# An antibody Fv against an Xcc1710-like protein

The starting design was an antibody Fv modelled against an Xcc1710-like domain-containing protein from Gammaproteobacteria. VH lay along a target helix and the neighbouring strands, while VL met the end of that helix and nearby loops.

Target sequence: MNFSLADSADGFNIQAFEPGEIRINERIFTRNLILTPEKLLEDWPAEDVASLQDTHFEAILELAPDILLLGTGERQIFPSAACYANLMSRRIGIEIMDTAAACRTYNILAAEDRRVAAALLLR

Starting design: VH: EVQLVQSGAEVKKPGSSVKVSCKASGGSSEMPIFSWVRQAPGQGLEWMGVILLFIMIPDYAQKFQGRVTITADESTSTAYMELSSLRSEDTAVYYCARLVIEDVGTPSDYWGQGTLVTVSS VL: NFMLTQPHSVSESPGKTVTISCTRSSGSSPRRSYQWYQQRPGSAPTTVIYRNTNRPSGVPDRFSGSIDSSSNSASLTISGLKTEDEADYYCQSGDGNRGDKVFGGGTKLTVL

Predicted structure:
């Protein structure tokens, strides 16, 4: 997996979000993605909640955050617990919410120096 | 507009406990983080701890570990800070605060009015 | 355990620029998250900078924050200084552990 590294002192900051479009550090993204304050994966292959599999969370295992925020699109949709069971066994907390809420929560947790990752379905 | 309203001033004896409340009212009900900060008379700010509401896990400054308990009630949008085994050096104004991002990328800063706790015999 | 050291006071004339330093006593890591708070006399603090450089809603863009990893420090810069900027200013940071957040001692800014 190829992560882009943050090149600003602030790390990756989510500046705007609407369904299908997210602005991060003055760049516009339209594909589903994963980010931490340090790293961005813009080619995350997850399509929707129903198709999530444990392999979609391998990047999260590599990032090893304390907290994962899963943004499920315009509404909160709970995936099968089987797809994230490996995260729980490694004591990675997962919080599932709509993507707009995940964007807001990510910015707050990053400001609190938390080891947070956000995996975001944009639609 | 969001307001953080704290409980009133208290006078306490050494060895007792105090519980200060901080209620969010008005504006958005999304209140993911409450922080607690205190300020002794004529002194600087001192961080006490925080609670992350969506996971309900508090973190405490090491200085207060074992004496402070931070809790919250999401249904009433109220956070609590309880400090036990009070001493005279715990006399301070206690603030609750939160940084809220109501629009993605544009946070809003909210602080309570402060609660004076006086510890004297 | 670490400390954040700020100058006790700074002063400058209206319209000028002031910079308030915040130096960490120990710890490595160039990417420490620093916050800055303004407190006017008799008032609760307000946040003016979070995550090193970001301004909360309502904070004018003449307030800016920066970090310098080579000197293990952060700075708050206020340009176009106004008399209403006269206040105490506190930096805050941690070492990446959840319970190890510390405020600096505070800097009294006087606008002459």

Numbering runs sequentially along each chain and follows no antibody scheme. Binder residues carry the prefix VH or VL, and all others belong to the target. Every structure and outcome here came from computation rather than an assay.

The VH contacts were mostly hydrophobic. VH I33, VH L52, VH F54 and VH I101 covered the helix between R104 and E112, and VH V104 sat against I14, A16 and C103. The VL contacts were more polar, with CDR-L2 hydrogen bonding to the loop around D10. Salt bridges joined VH E30 to R104, VH D59 to R114 and VL K101 to E112.

Each step was made on, and compared with, the best design up to that point, called the parent sequence.

## The VH loops along the target helix

Step 1 changed L to I at VH position 52 and G to Q at VH position 105, a pair predicted to be tolerated. VH L52 had rested on L109, whereas the isoleucine lay against R114. The glutamine reached Q15, which the glycine had only grazed. Elsewhere, VL K101 switched its salt bridge from E112 to D113. These rearrangements brought no net benefit, and the parent sequence stayed.

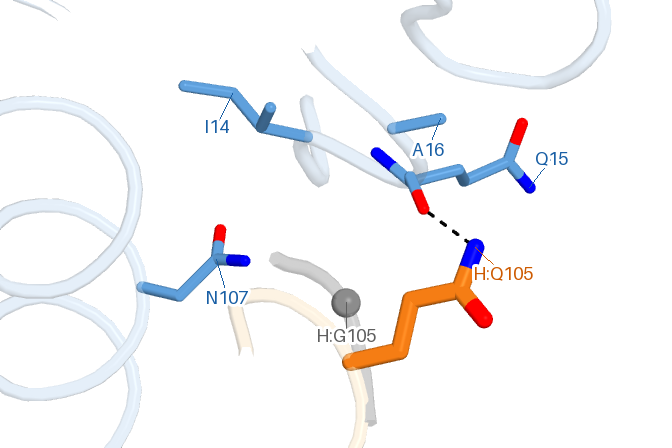
G to Q at VH position 105 is shown near target I14, Q15, A16 and N107, with the old residue gray, the new one orange and the target blue. Dashes in these pictures mark polar contacts in a single prediction; a bond that most other predictions lack is treated as absent in the text.

Step 2 combined P to A at VH position 32 with L to R at VH position 99, and ranked about the same. The alanine gave up the proline's contact with I108. The arginine formed a salt bridge with E112, where the leucine had merely brushed I108. Gain and loss may have cancelled, and neither substitution was kept.

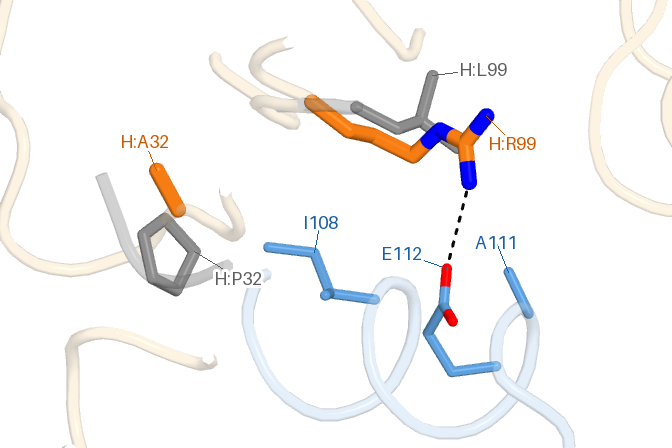
L to R at VH position 99 and P to A at VH position 32 are shown with target I108, A111 and E112.

In step 3, L to M at VH position 52 and G to S at VH position 105 left the ranking essentially unchanged. Methionine covered L109 as leucine had, and serine hardly reached Q15. One hydrophobic side chain apparently stood in for another, while the serine added little surface. The parent sequence was retained.

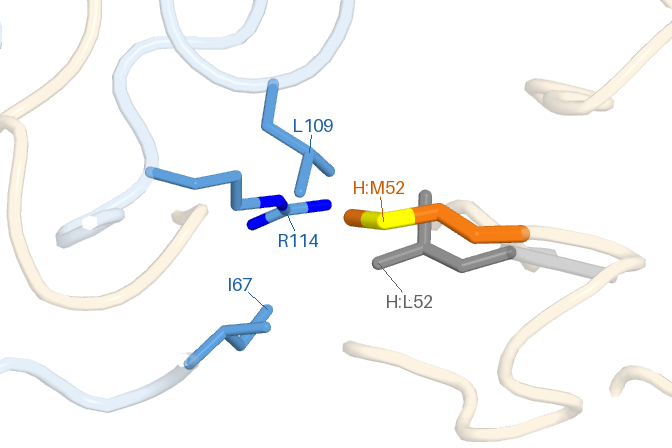
L to M at VH position 52 is shown with target I67, L109 and R114.

Step 4, I to M at VH position 101 alone, was predicted to be advantageous. Both side chains lay across R104, N107 and I108, so their partners do not explain the gain. Nearby, VH V104 acquired a backbone hydrogen bond to N107, although VL lost hydrogen bonds to the backbone of S8 and E112. Methionine is unbranched and more flexible than isoleucine, which may have let CDR-H3 settle against the helix. This design became the parent sequence.

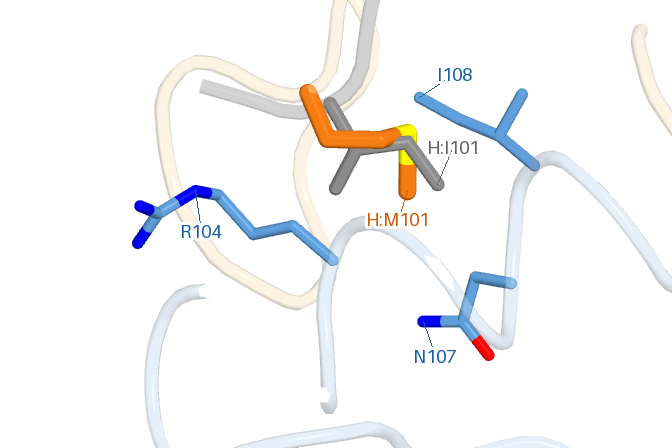
I to M at VH position 101 is shown with target R104, N107 and I108.

## The strands and loops flanking the helix

Step 5 paired F to V at VH position 54 with R to A at VL position 32, and the design ranked better. Valine kept the phenylalanine's contacts with T105 and L109 and also met E95, so this patch did not appear to need an aromatic ring. VL position 32 stayed peripheral, skimming A9 before and D113 afterward, but its neighbour VL S33 gained hydrogen bonds to D113. Either reduction in bulk could have helped, and both substitutions were carried forward.

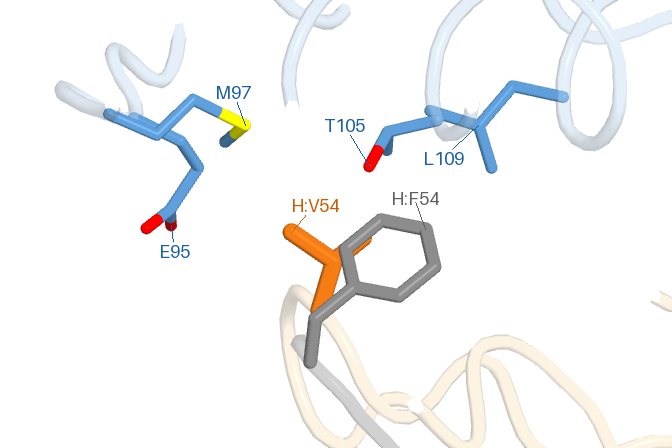
F to V at VH position 54 is shown with target E95, M97, T105 and L109.

Step 6 introduced V to F at VH position 104 and S to G at VH position 108, which together were predicted to be damaging. The ring retained the valine's partners I14, A16 and C103 and added Q15, F17 and R104. However, VH M101 lost R104, VL Y50 lost A111, and VL R51 lost its hydrogen bond to the F12 backbone. A larger side chain can touch more of a target while displacing its neighbours, and that may have happened here. VH position 108 had no steady contact in either form, though glycine could have loosened the loop. The pair was discarded.

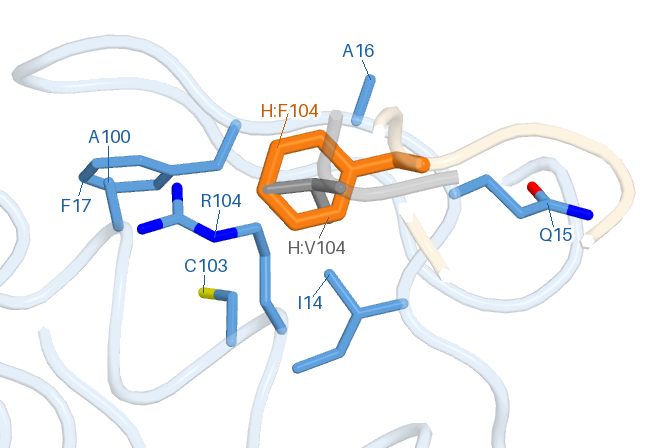
V to F at VH position 104 is shown with target I14, Q15, A16, F17, C103 and R104.

With I to G at VH position 55 and S to K at VL position 33, step 7 ranked worse. Glycine all but removed the isoleucine's packing against I67 and E95, and the adjacent VH V54 slipped off T105. The lysine lay against D10 and gave up the serine's hydrogen bonds to D113. Either loss might have mattered, and the parent sequence stood.

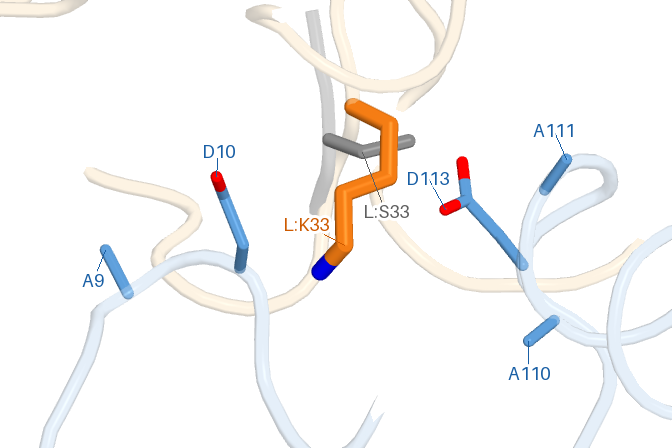
S to K at VL position 33 is shown with target A9, D10, A110, A111 and D113.

Step 8 changed I to Y at VH position 33 and G to Q at VL position 99, and was predicted to be tolerated. Tyrosine covered I108 and E112 as isoleucine had and added a hydrogen bond to E112. VL position 99 remained without a steady partner. A new hydrogen bond often only replaces one to water, which may be why this one brought no advantage. Neither substitution was adopted.

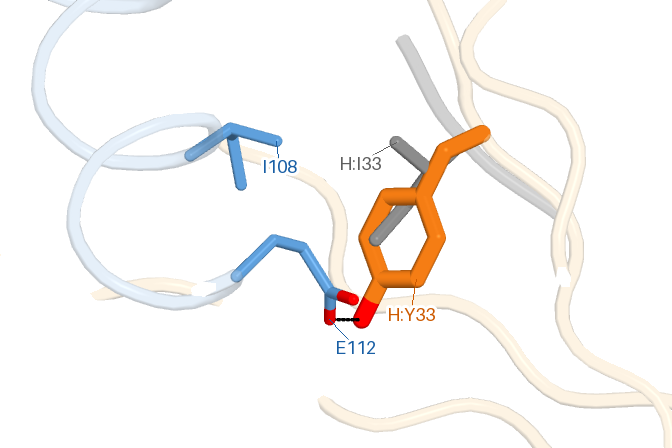
I to Y at VH position 33 is shown with target I108 and E112.

## The helix and the target's N-terminal segment

In step 9, I to T at VH position 55 and R to H at VL position 51 were predicted to be advantageous. Threonine lost E95 and only grazed I67, suggesting that the isoleucine's packing was dispensable. Histidine stayed against A110 and A111 but hydrogen bonded to N13, where arginine had bonded to the backbone of D10 and F12. VL R31 and VL S33 gained hydrogen bonds to the backbone of S8 and A111, respectively, and VL R31 moved away from the similarly charged R115, although some other VL hydrogen bonds were lost. The compact histidine may have seated VL more comfortably, but its effect was not separated from the threonine's. Both entered the parent sequence.

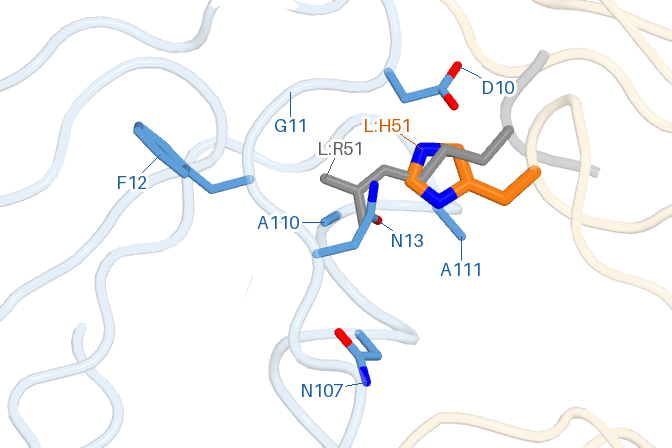
R to H at VL position 51 is shown with target D10, F12, N13, A110 and A111.

Step 10 joined L to R at VH position 99 with V to F at VH position 104, and ranked worse. Arginine exchanged the leucine's packing on I108 for a salt bridge with E112. Phenylalanine spread onto Q15 and F17 but lacked the valine's backbone hydrogen bond to N107, and the VL bonds to S8 and A111 disappeared. Because the arginine had been tolerated in step 2, albeit in another background, the ring was the likelier cause. Both were dropped.

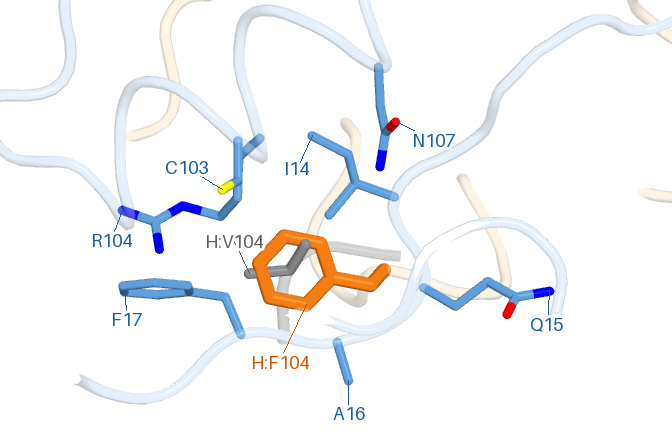
V to F at VH position 104 is shown with target I14, Q15, A16, F17, C103, R104 and N107.

Step 11 made the single substitution I to V at VH position 33 and ranked level with the parent sequence, which was kept. Valine still reached I108 and E112 despite being one carbon smaller. Together with the tyrosine of step 8, this suggested that the position accepted a range of sizes as long as those residues stayed covered.

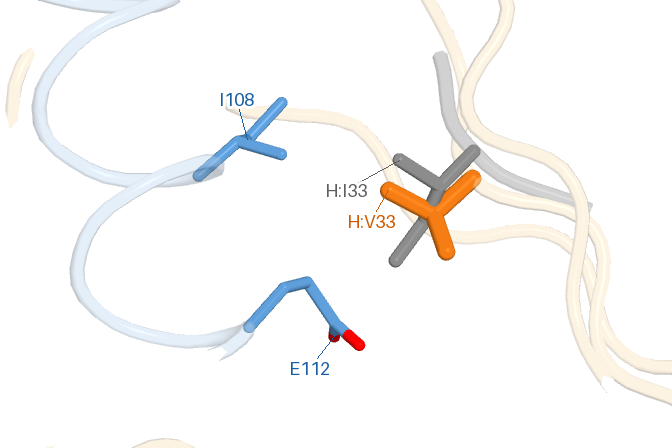
I to V at VH position 33 is shown with target I108 and E112.

Step 12, N to D at VL position 52, was predicted to be damaging. Asparagine had rested against D10 and hydrogen bonded to it. Aspartate has nearly the same shape and kept the packing, but it lacks the amide donor and placed a negative charge beside that of D10. The missing bond and the repulsion probably explained the result, and the asparagine stayed.

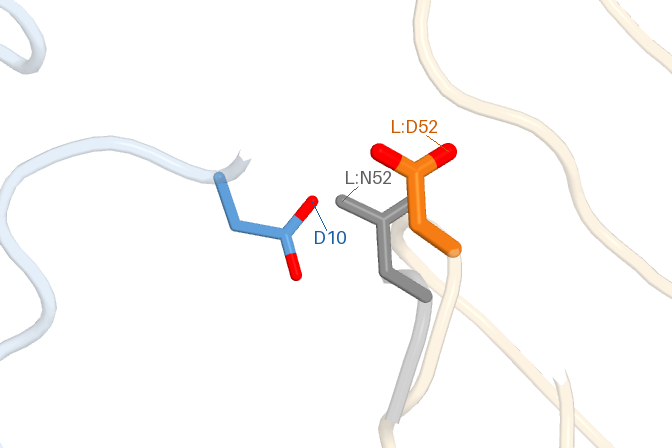
N to D at VL position 52 is shown with target D10.

Step 13 changed S to H at VL position 33 and G to K at VL position 99, and the design ranked worse. Histidine made a hydrogen bond to D113 but lost the serine's packing and hydrogen bond at A111. Lysine, replacing a glycine with no steady contact, brought a positive charge against R114. Crowding at VL position 33 would also fit step 7, though repulsion could have contributed here. Neither substitution was kept.

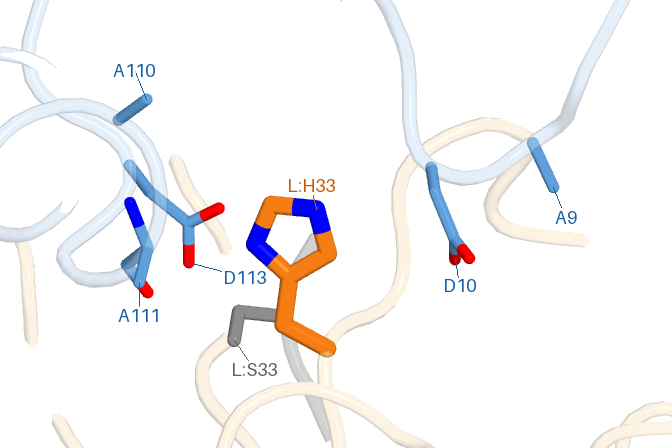
S to H at VL position 33 is shown with target A9, D10, A110, A111 and D113.

In step 14, V to Y at VH position 104 came with G to S at VL position 96, and the design ranked far worse. Tyrosine reached Q15 and F17 but lost I14 and the backbone hydrogen bond to N107. VH M101 also came off R104, and VH V54 off L109. VL position 96 stayed at the fringe near D113. As in steps 6 and 10, an aromatic ring at this site seemed to disturb the surrounding interface, although a role for the serine could not be excluded. The pair was rejected.

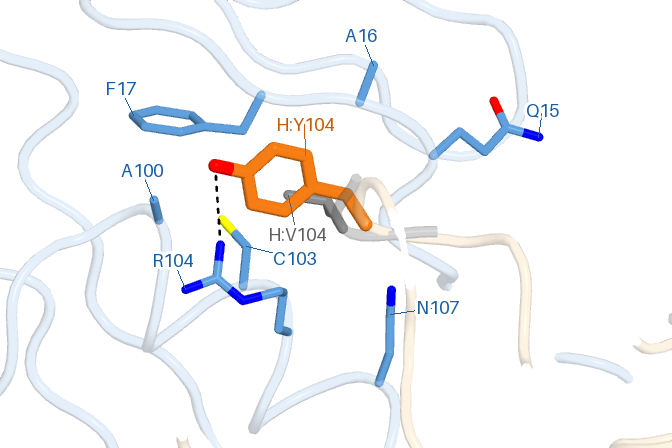
V to Y at VH position 104 is shown with target Q15, A16, F17, C103, R104 and N107.

## The whole interface

The best design came from step 9 and ranked far better than the start, with a confidently predicted interface. In VH it carried F to V at position 54, I to T at position 55 and I to M at position 101. In VL it carried R to A at position 32 and R to H at position 51.

Final design: VH: EVQLVQSGAEVKKPGSSVKVSCKASGGSSEMPIFSWVRQAPGQGLEWMGVILLVTMIPDYAQKFQGRVTITADESTSTAYMELSSLRSEDTAVYYCARLVMEDVGTPSDYWGQGTLVTVSS VL: NFMLTQPHSVSESPGKTVTISCTRSSGSSPRASYQWYQQRPGSAPTTVIYHNTNRPSGVPDRFSGSIDSSSNSASLTISGLKTEDEADYYCQSGDGNRGDKVFGGGTKLTVL

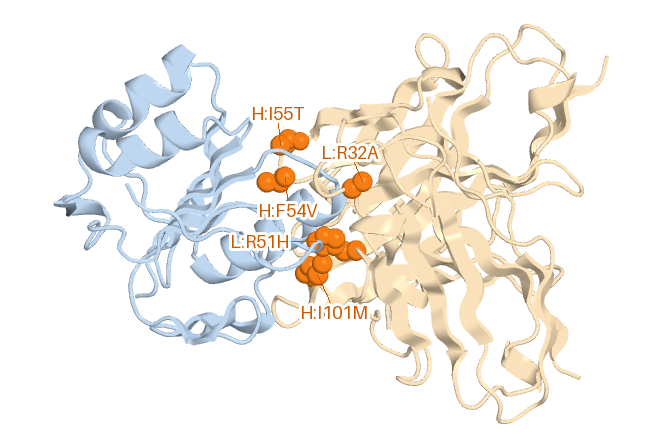
The whole final complex is shown with the target pale blue, the binder pale orange and the side chains that differ from the start as orange spheres.

Along the helix and strands, the predictions favored nonpolar side chains of modest bulk: VH M101 across R104, N107 and I108, VH V104 against I14, A16 and C103, and VH V54 on T105 and L109. Only the methionine's benefit was shown in isolation. VH positions 33 and 52 accepted several hydrophobic alternatives, and VH D59 supplied a negative partner for R114.

Around the target's loops, the predictions favored compact polar residues: VL S33 at A111 and D113, VL H51 at N13, and VL N52 at D10. They argued against an acidic residue beside D10. From paired substitutions only, they also disfavored aromatic rings at VH position 104, large side chains at VL position 33 and possibly further positive charge near R114.